# Substitutions in a minibinder against an HTH cro/C1-type domain

The target is an HTH cro/C1-type domain-containing protein.

Target sequence: MKNNMRLLLAKQRKKTSDVAEATGISKSTLTALYYERAKSPTLDTLKKVSSFLGVTIDEFLDVKD

Starting minibinder: SRRAFIRRGLPRAHSHLLAAGDNELLTGAQDTIDIVDDEPGPAGDRAIERRMRAILAGLRKRPRTPLLLRAERIMERLLA

Structure prediction before any mutation:
């Protein structure tokens, strides 16, 4: 699933591990999102990651060229 | 140490790339910082150098704007 996790983390100088610590989501789930390999992320996961990154779910998923 | 030198300098290049709005090079710079922090040893060292050279090559293909030129000079110093 395409998303802005990698870009938003880079802009904020944060890592996947920072998300895991703040949200309690497993590193494997977050790594799958980071590399755009997640097939069916839960709404709860999308909400927590987007909230950590300070964006809406729509902004999190809205990959611009 | 060389890692310490890179660790202090690479965030400055990152800041110029952020200000320039160059998302491709910005994510590359952040990935490299993450390797400096997370991947000790010779394989990490090789990955850092490879990624920094890719960033520099990418900078040389970009327009000659002040922010991108500053990032390029930082990368050149870190790779010297």
């Amino acid at each position: 699933m395409k998303n802005n996790m990698r870009l938003l983390l880079a802009k904020q100088r944060k890592k996947t591990s920072d998300v895991a610590e703040a949200t309690g989501i497993s590193k494997s789930t977050l790594t799958a999102l980071y590399y755009e390999r997640a097939k069916s992320p839960t709404l709860d996961t999308l909400k927590k990651v987007s909230s950590f990154l300070g964006v809406t779910i729509d902004e999190f998923l809205d990959v611009k060229d | 140490s060389r890692r310490a030198f890179i660790r202090r300098g690479l965030p400055r290049a990152h800041s110029h790339l952020l200000a320039a709005g160059d998302n491709e090079l910005l994510t590359g710079a952040q990935d490299t910082i993450d390797i400096v922090d997370d991947e000790p040893g010779p394989a990490g060292d090789r990955a850092i150098e490879r990624r920094m050279r890719a960033i520099l090559a990418g900078l040389r293909k970009r327009p000659r704007t002040p922010l991108l030129l500053r990032a390029e000079r930082i990368m050149e110093r870190l790779l010297a």

Every structure and binding outcome described here is a computed prediction rather than a measurement.

## Round 1: P11W

P11, in the binder's first helix, hydrogen-bonds through its backbone to the target's R13. With tryptophan in its place, the design is predicted to bind worse than the start, which remains the incumbent. The model cannot place the variant with confidence, perhaps because the bulky ring crowds the arginine.

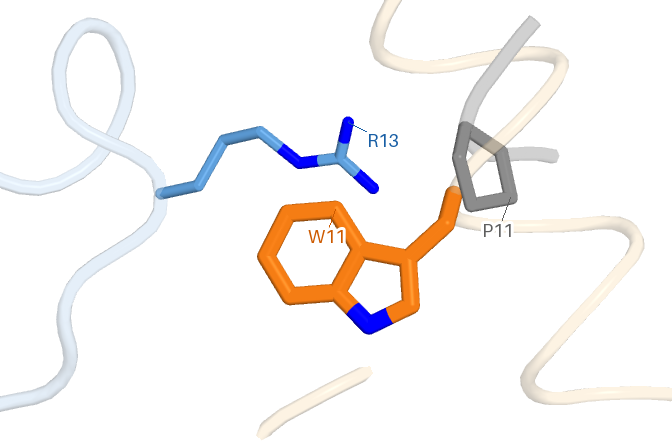
P11W beside target R13, with the old side chain in gray, the new one in orange and the target residue in blue. Each close-up shows one of several predicted models, with close polar atoms joined by dashes; only those that persist from model to model count as bonds in the text.

## Round 2: P11S

The same proline, with its backbone bond to target R13, now becomes serine. The substitution is predicted to be helpful, and this variant becomes the incumbent. S11 keeps the backbone bond and adds a side-chain hydrogen bond to R13. A small hydroxyl group can plausibly reach the arginine without taking up much room.

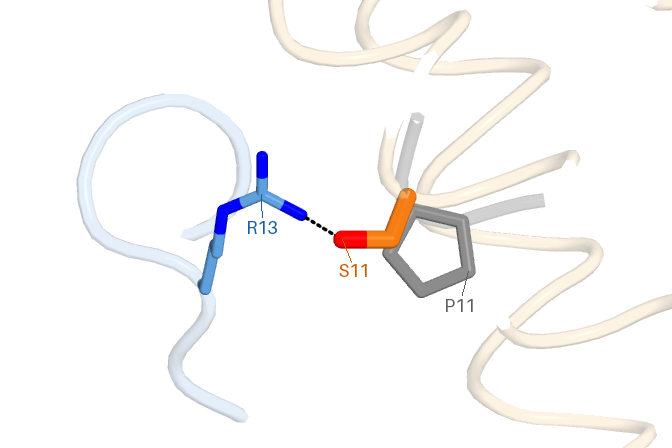
P11S beside target R13.

## Round 3: D38Y

In the binder's second helix, D38 forms a salt bridge with K15, a loop residue of the target. Tyrosine here scores far below the incumbent and leaves no reliable model of the complex. It removes the negative charge and adds a large ring, and either change could be responsible.

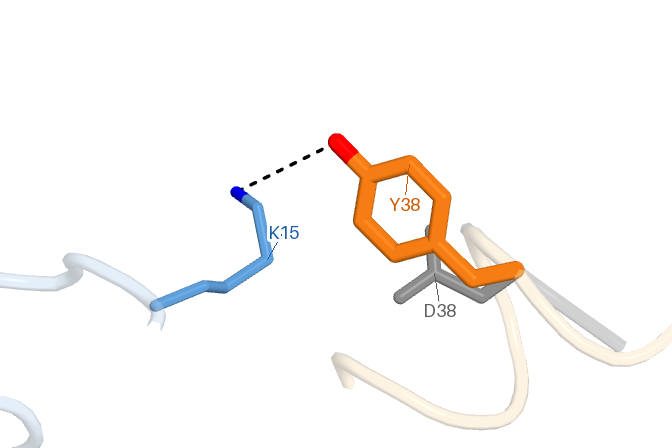
D38Y with target K15.

## Round 4: D38Q

Glutamine puts a neutral amide where the binder's D38 pairs with target K15. By the model, this variant is less likely to bind. Q38 still rests against the lysine, but the salt bridge is gone, which suggests that touching K15 does not make up for losing the opposite charge.

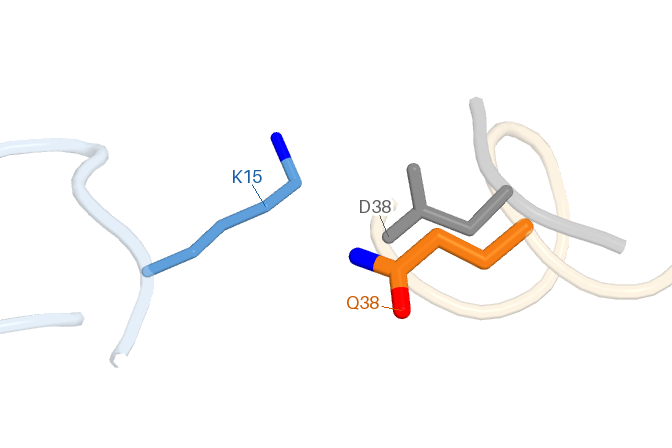
D38Q with target K15.

## Round 5: L26K

The binder's L26, on the second helix, lies against target K11 and is changed to lysine. The result is predicted to bind much worse, and its placement on the target is uncertain. Leucine probably suits the hydrocarbon stem of K11, whereas lysine brings a positive charge to a surface already rich in them.

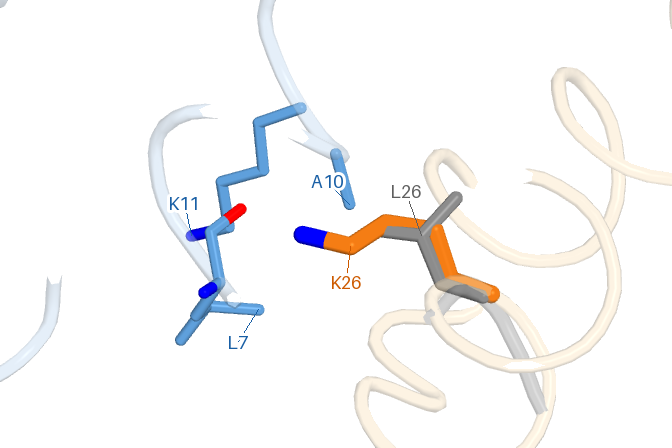
L26K laid onto the incumbent's pose, with target L7, A10 and K11.

## Round 6: D34N

Binder D34 sits a helical turn from D38 and also touches target K15, though without a salt bridge. Asparagine at this position scores above the incumbent and is carried forward. N34 leans on K15 just as the aspartate did, so the contacts do not explain the gain. One possibility is that a neutral residue eases repulsion among the binder's nearby D31, D37 and D38.

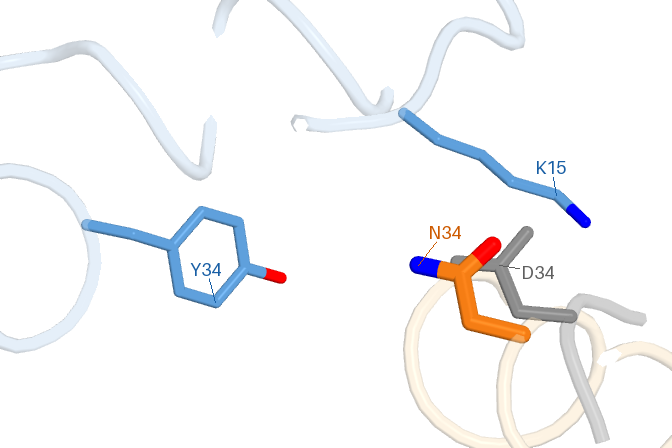
The binder's D34N, with the target's K15 and Y34.

## Round 7: D38Y

Tyrosine again replaces the aspartate that bridges to target K15, this time in a binder carrying N34. The substitution is predicted to be very harmful, and once more no dependable binding arrangement emerges. The change one turn away has apparently not made D38 easier to replace with an aromatic residue.

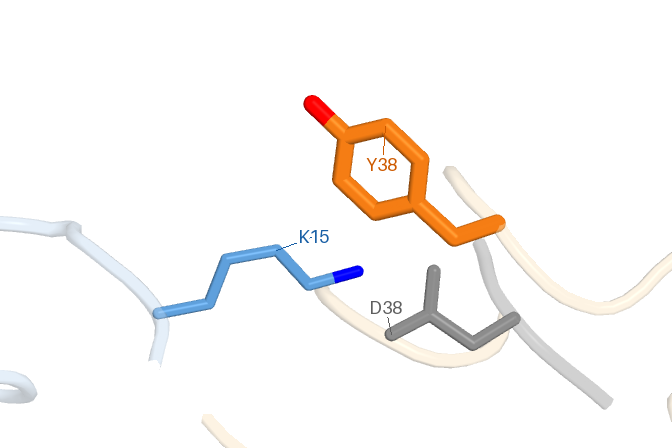
D38Y next to target K15.

## Round 8: L26R

Arginine takes the place of binder L26, the leucine that meets target K11. The model rates this design far less likely to bind and cannot settle on a position for it. Lysine and arginine have now fared alike here, consistent with charge repulsion, lost hydrophobic contact or both.

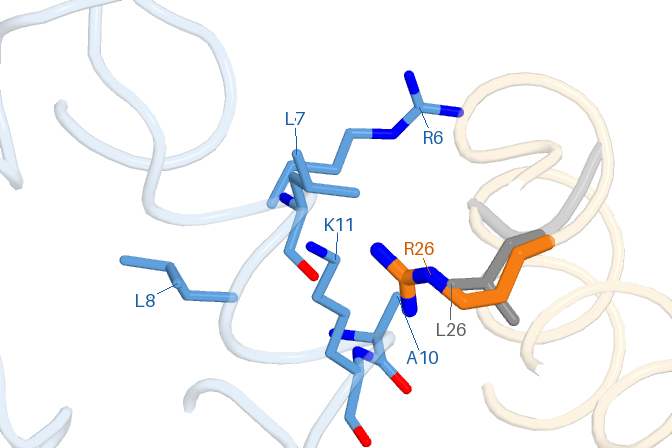
L26R laid onto the incumbent's pose, with target R6, L7, L8, A10 and K11.

## Round 9: D37F

Binder D37 both lies against target K15 and forms a salt bridge with it. Swapping it for phenylalanine gives a design that scores far below the incumbent. The complex is too uncertain to read contacts from, but an oily ring seems a poor replacement for a carboxylate near the charged tip of a lysine.

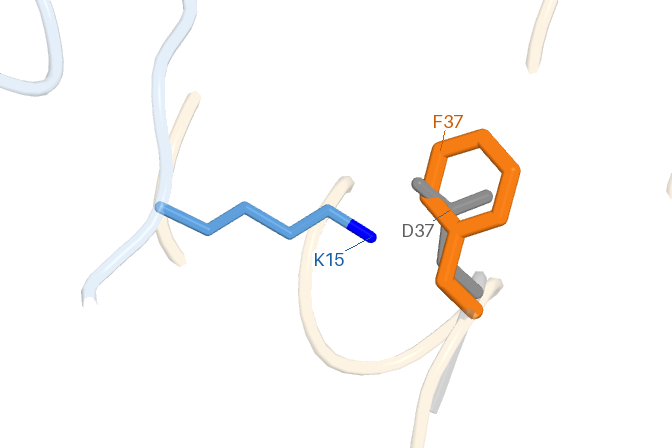
D37F laid onto the incumbent's pose, with target K15.

## Round 10: L18K + N23V + L26M

Three binder positions change together: L18 and L26 touch target K11, while N23 touches target L7. The combination is predicted to bind much worse, with no trustworthy placement on the target. L18K is a reasonable suspect because it sets a positive charge near K11, but its effect cannot be separated from those of the other two.

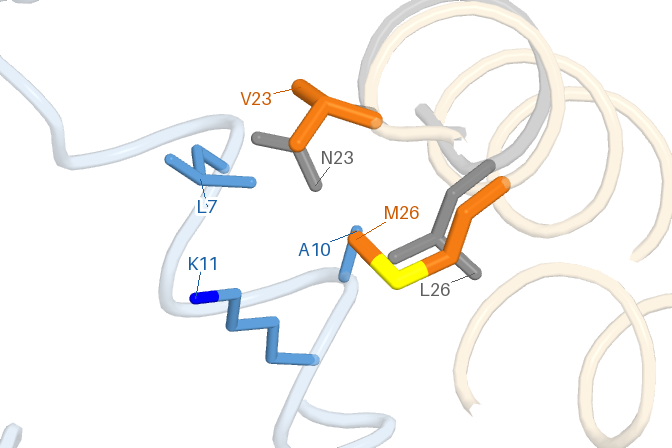
L26M and N23V with target L7, A10 and K11.

## Round 11: H14W + S15D + N23E

Binder H14 lies against target R13 and hydrogen-bonds both to it and to the backbone of target A10. Binder S15 also bonds to R13, and N23 contacts target L7. Together, the three substitutions are predicted to be very harmful, and the model finds no convincing complex. Disturbing the hydrogen bonds around R13 may outweigh any attraction from the added negative charges, though no single substitution can be blamed.

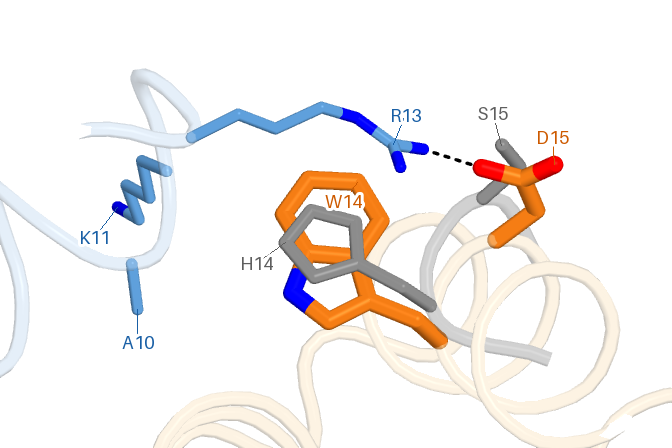
H14W and S15D with target A10, K11 and R13.

## Round 12: D38S

Serine, small and polar, replaces the binder's D38 opposite target K15. This variant scores far below the incumbent. S38 makes no lasting contact with the target. Large, medium and small neutral residues have all fallen short here, so the missing charge is the simplest shared explanation.

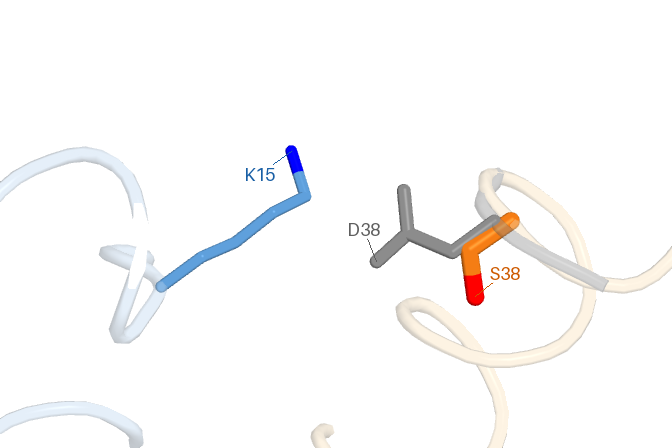
D38S with target K15.

## Round 13: Q30F

Q30, midway along the binder's second helix, touches target A10. With phenylalanine there, the design is predicted to bind worse. The ring actually reaches more of the target, touching L9, A10, R13 and K14, so the contacts do not account for the decline. A wider footprint is not necessarily a better fit.

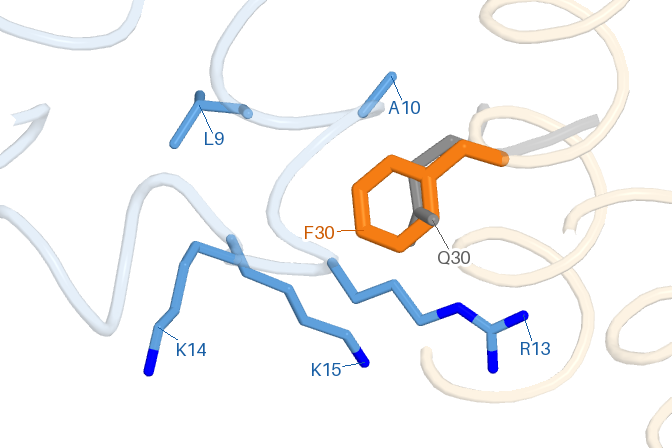
Q30F among target L9, A10, R13, K14 and K15.

## Round 14: D31E

Binder D31 forms a salt bridge with target R6 and a hydrogen bond with target Y34. Glutamate keeps the charge and lengthens the side chain by one carbon. The design is predicted to bind far better and becomes the incumbent, now carrying S11, E31 and N34.

E31 keeps the same partners, while elsewhere binder D37 stops resting against target K15. The extra reach may let the carboxylate meet R6 and Y34 with better geometry or less strain.

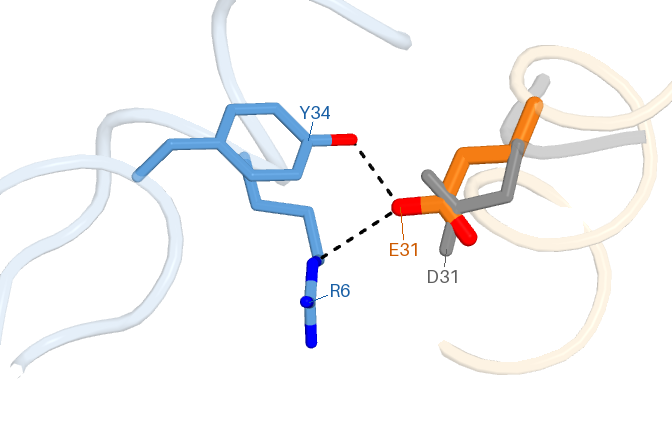
D31E with target R6 and Y34.

## Round 15: N34S

The binder's N34, which leans on target K15, is shortened to serine. By the model, the variant is much less likely to bind, and it cannot be positioned reliably. Aspartate and asparagine both reach the lysine from here, and serine may simply be too short.

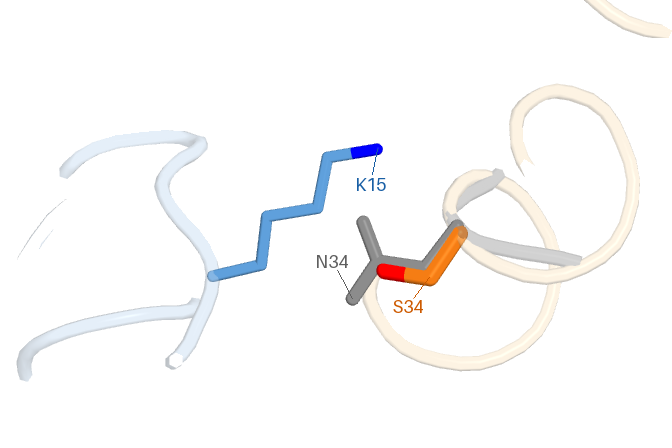
N34S laid onto the incumbent's pose, with target K15.

## Round 16: H14M

Methionine replaces binder H14, which hydrogen-bonds to target R13 and the backbone of A10. The substitution is computed to be strongly unfavorable. M14 still lies against R13, and binder L26 gains contact with target A10, but the histidine's hydrogen bonds disappear. That points to polar bonding, beyond filling space, as the main contribution of H14.

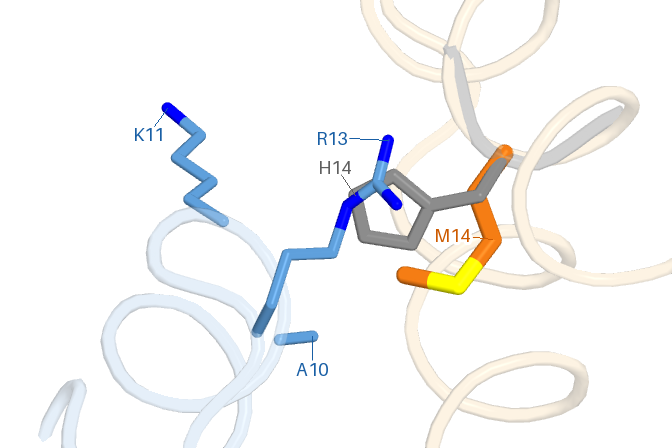
H14M with target A10, K11 and R13.

## Round 17: N23D + T27I + P40D

Binder N23 touches target L7, and T27 sits against target R6, L7 and A10. P40 lies in a binder loop and has no consistent contact with the target. The trio scores above the incumbent, and all three substitutions are kept.

D23 still touches L7, I27 contacts R6 and L7 but not A10, and binder L26 now reaches A10. D40 stays out of the interface. Isoleucine may offer L7 a better hydrophobic partner, and the added acids may complement the positive target surface, but the credit belongs to the set.

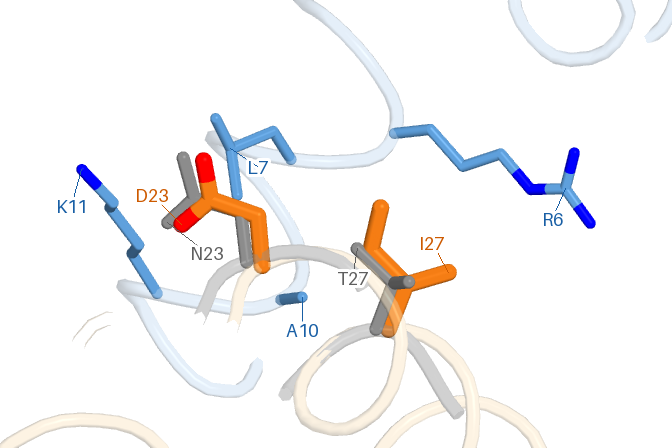
T27I and N23D with target R6, L7, A10 and K11.

## Round 18: S11E + D22G + N34D

Binder S11 hydrogen-bonds to target R13, the loop residue D22 has no stable target contact, and N34, here returned to aspartate, touches target K15. The combination is computed to be unfavorable, so the incumbent stays.

E11 trades serine's hydrogen bonds for a salt bridge with R13, and D34 still meets K15. G22 only grazes target L7, while its neighbor D23 loses contact with that leucine. Undoing the substitution from round 6 may contribute, as may a more flexible loop. The new salt bridge is not enough to carry the set.

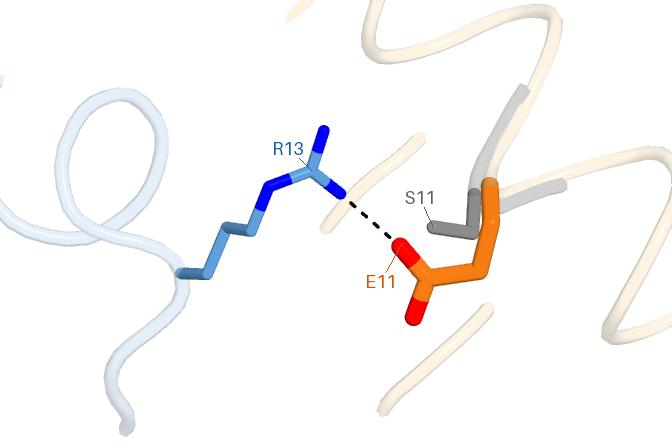
S11E beside target R13.

## Round 19: D23Y + L26Y + I27D

These binder residues face a target helix: D23 touches its L7, L26 its A10 and K11, and I27 its R6 and L7. The variant is predicted to bind far worse than the incumbent, and the model gives it no credible bound position. Two bulky rings and a charge in place of isoleucine could disrupt this closely fitted, partly hydrophobic patch, although their separate effects are unknown.

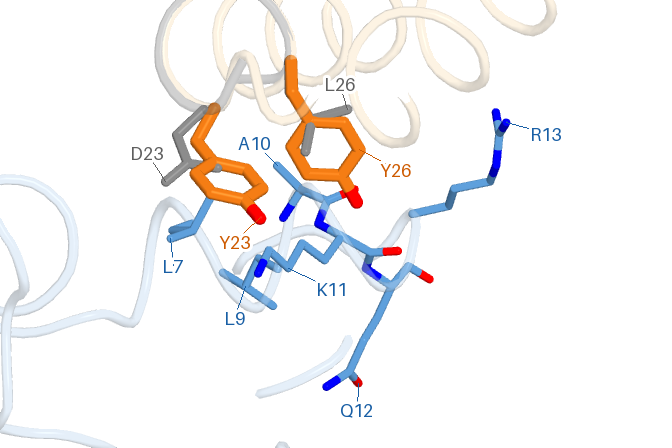
L26Y and D23Y laid onto the incumbent's pose, with target residues including L7, A10 and K11.

## The final design: P11S + N23D + T27I + D31E + D34N + P40D

The best design overall is the one from round 17. It scores far above the start, and its interface is predicted with confidence.

Final sequence: SRRAFIRRGLSRAHSHLLAAGDDELLIGAQETINIVDDEDGPAGDRAIERRMRAILAGLRKRPRTPLLLRAERIMERLLA

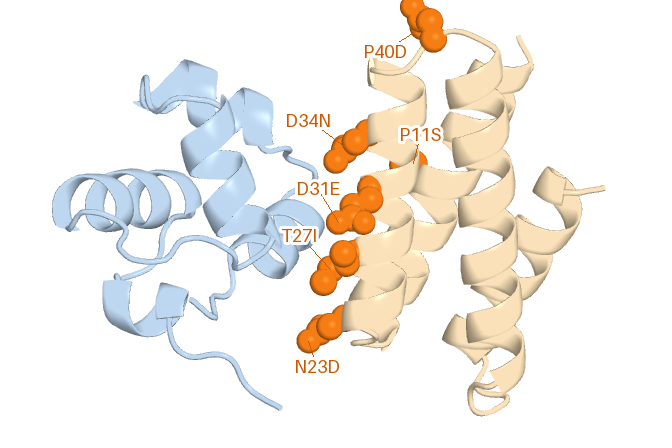
The final complex, with the target in pale blue, the binder in pale orange and the side chains that differ from the start as orange spheres.

## What this target wants from a binder

The predictions favor well-placed acids against this positively charged site: glutamate at binder position 31 for target R6 and Y34, and aspartate at 38 for target K15. Acid is not preferred everywhere, since position 34 does better with asparagine than with aspartate or serine. Position 37 prefers aspartate to phenylalanine, although it is not among the final contacts.

Around target R13, the model favors hydrogen-bonding side chains on the binder's first helix, with serine at 11 and histidine at 14. S15 joins them, though it is never varied alone.

Against the target helix bearing L7, A10 and K11, the favored design presents aliphatic L18, L26 and I27, flanked by D23 and Q30. The evidence for positions 18, 23 and 27 comes only from combined substitutions.

The predictions argue against positive charge at binder position 26, neutral residues at 38, loss of the hydrogen bonds at 14, and aromatic rings at 11, 30, 37 and 38. On this surface, they reward modest adjustments of length and polarity over large added bulk.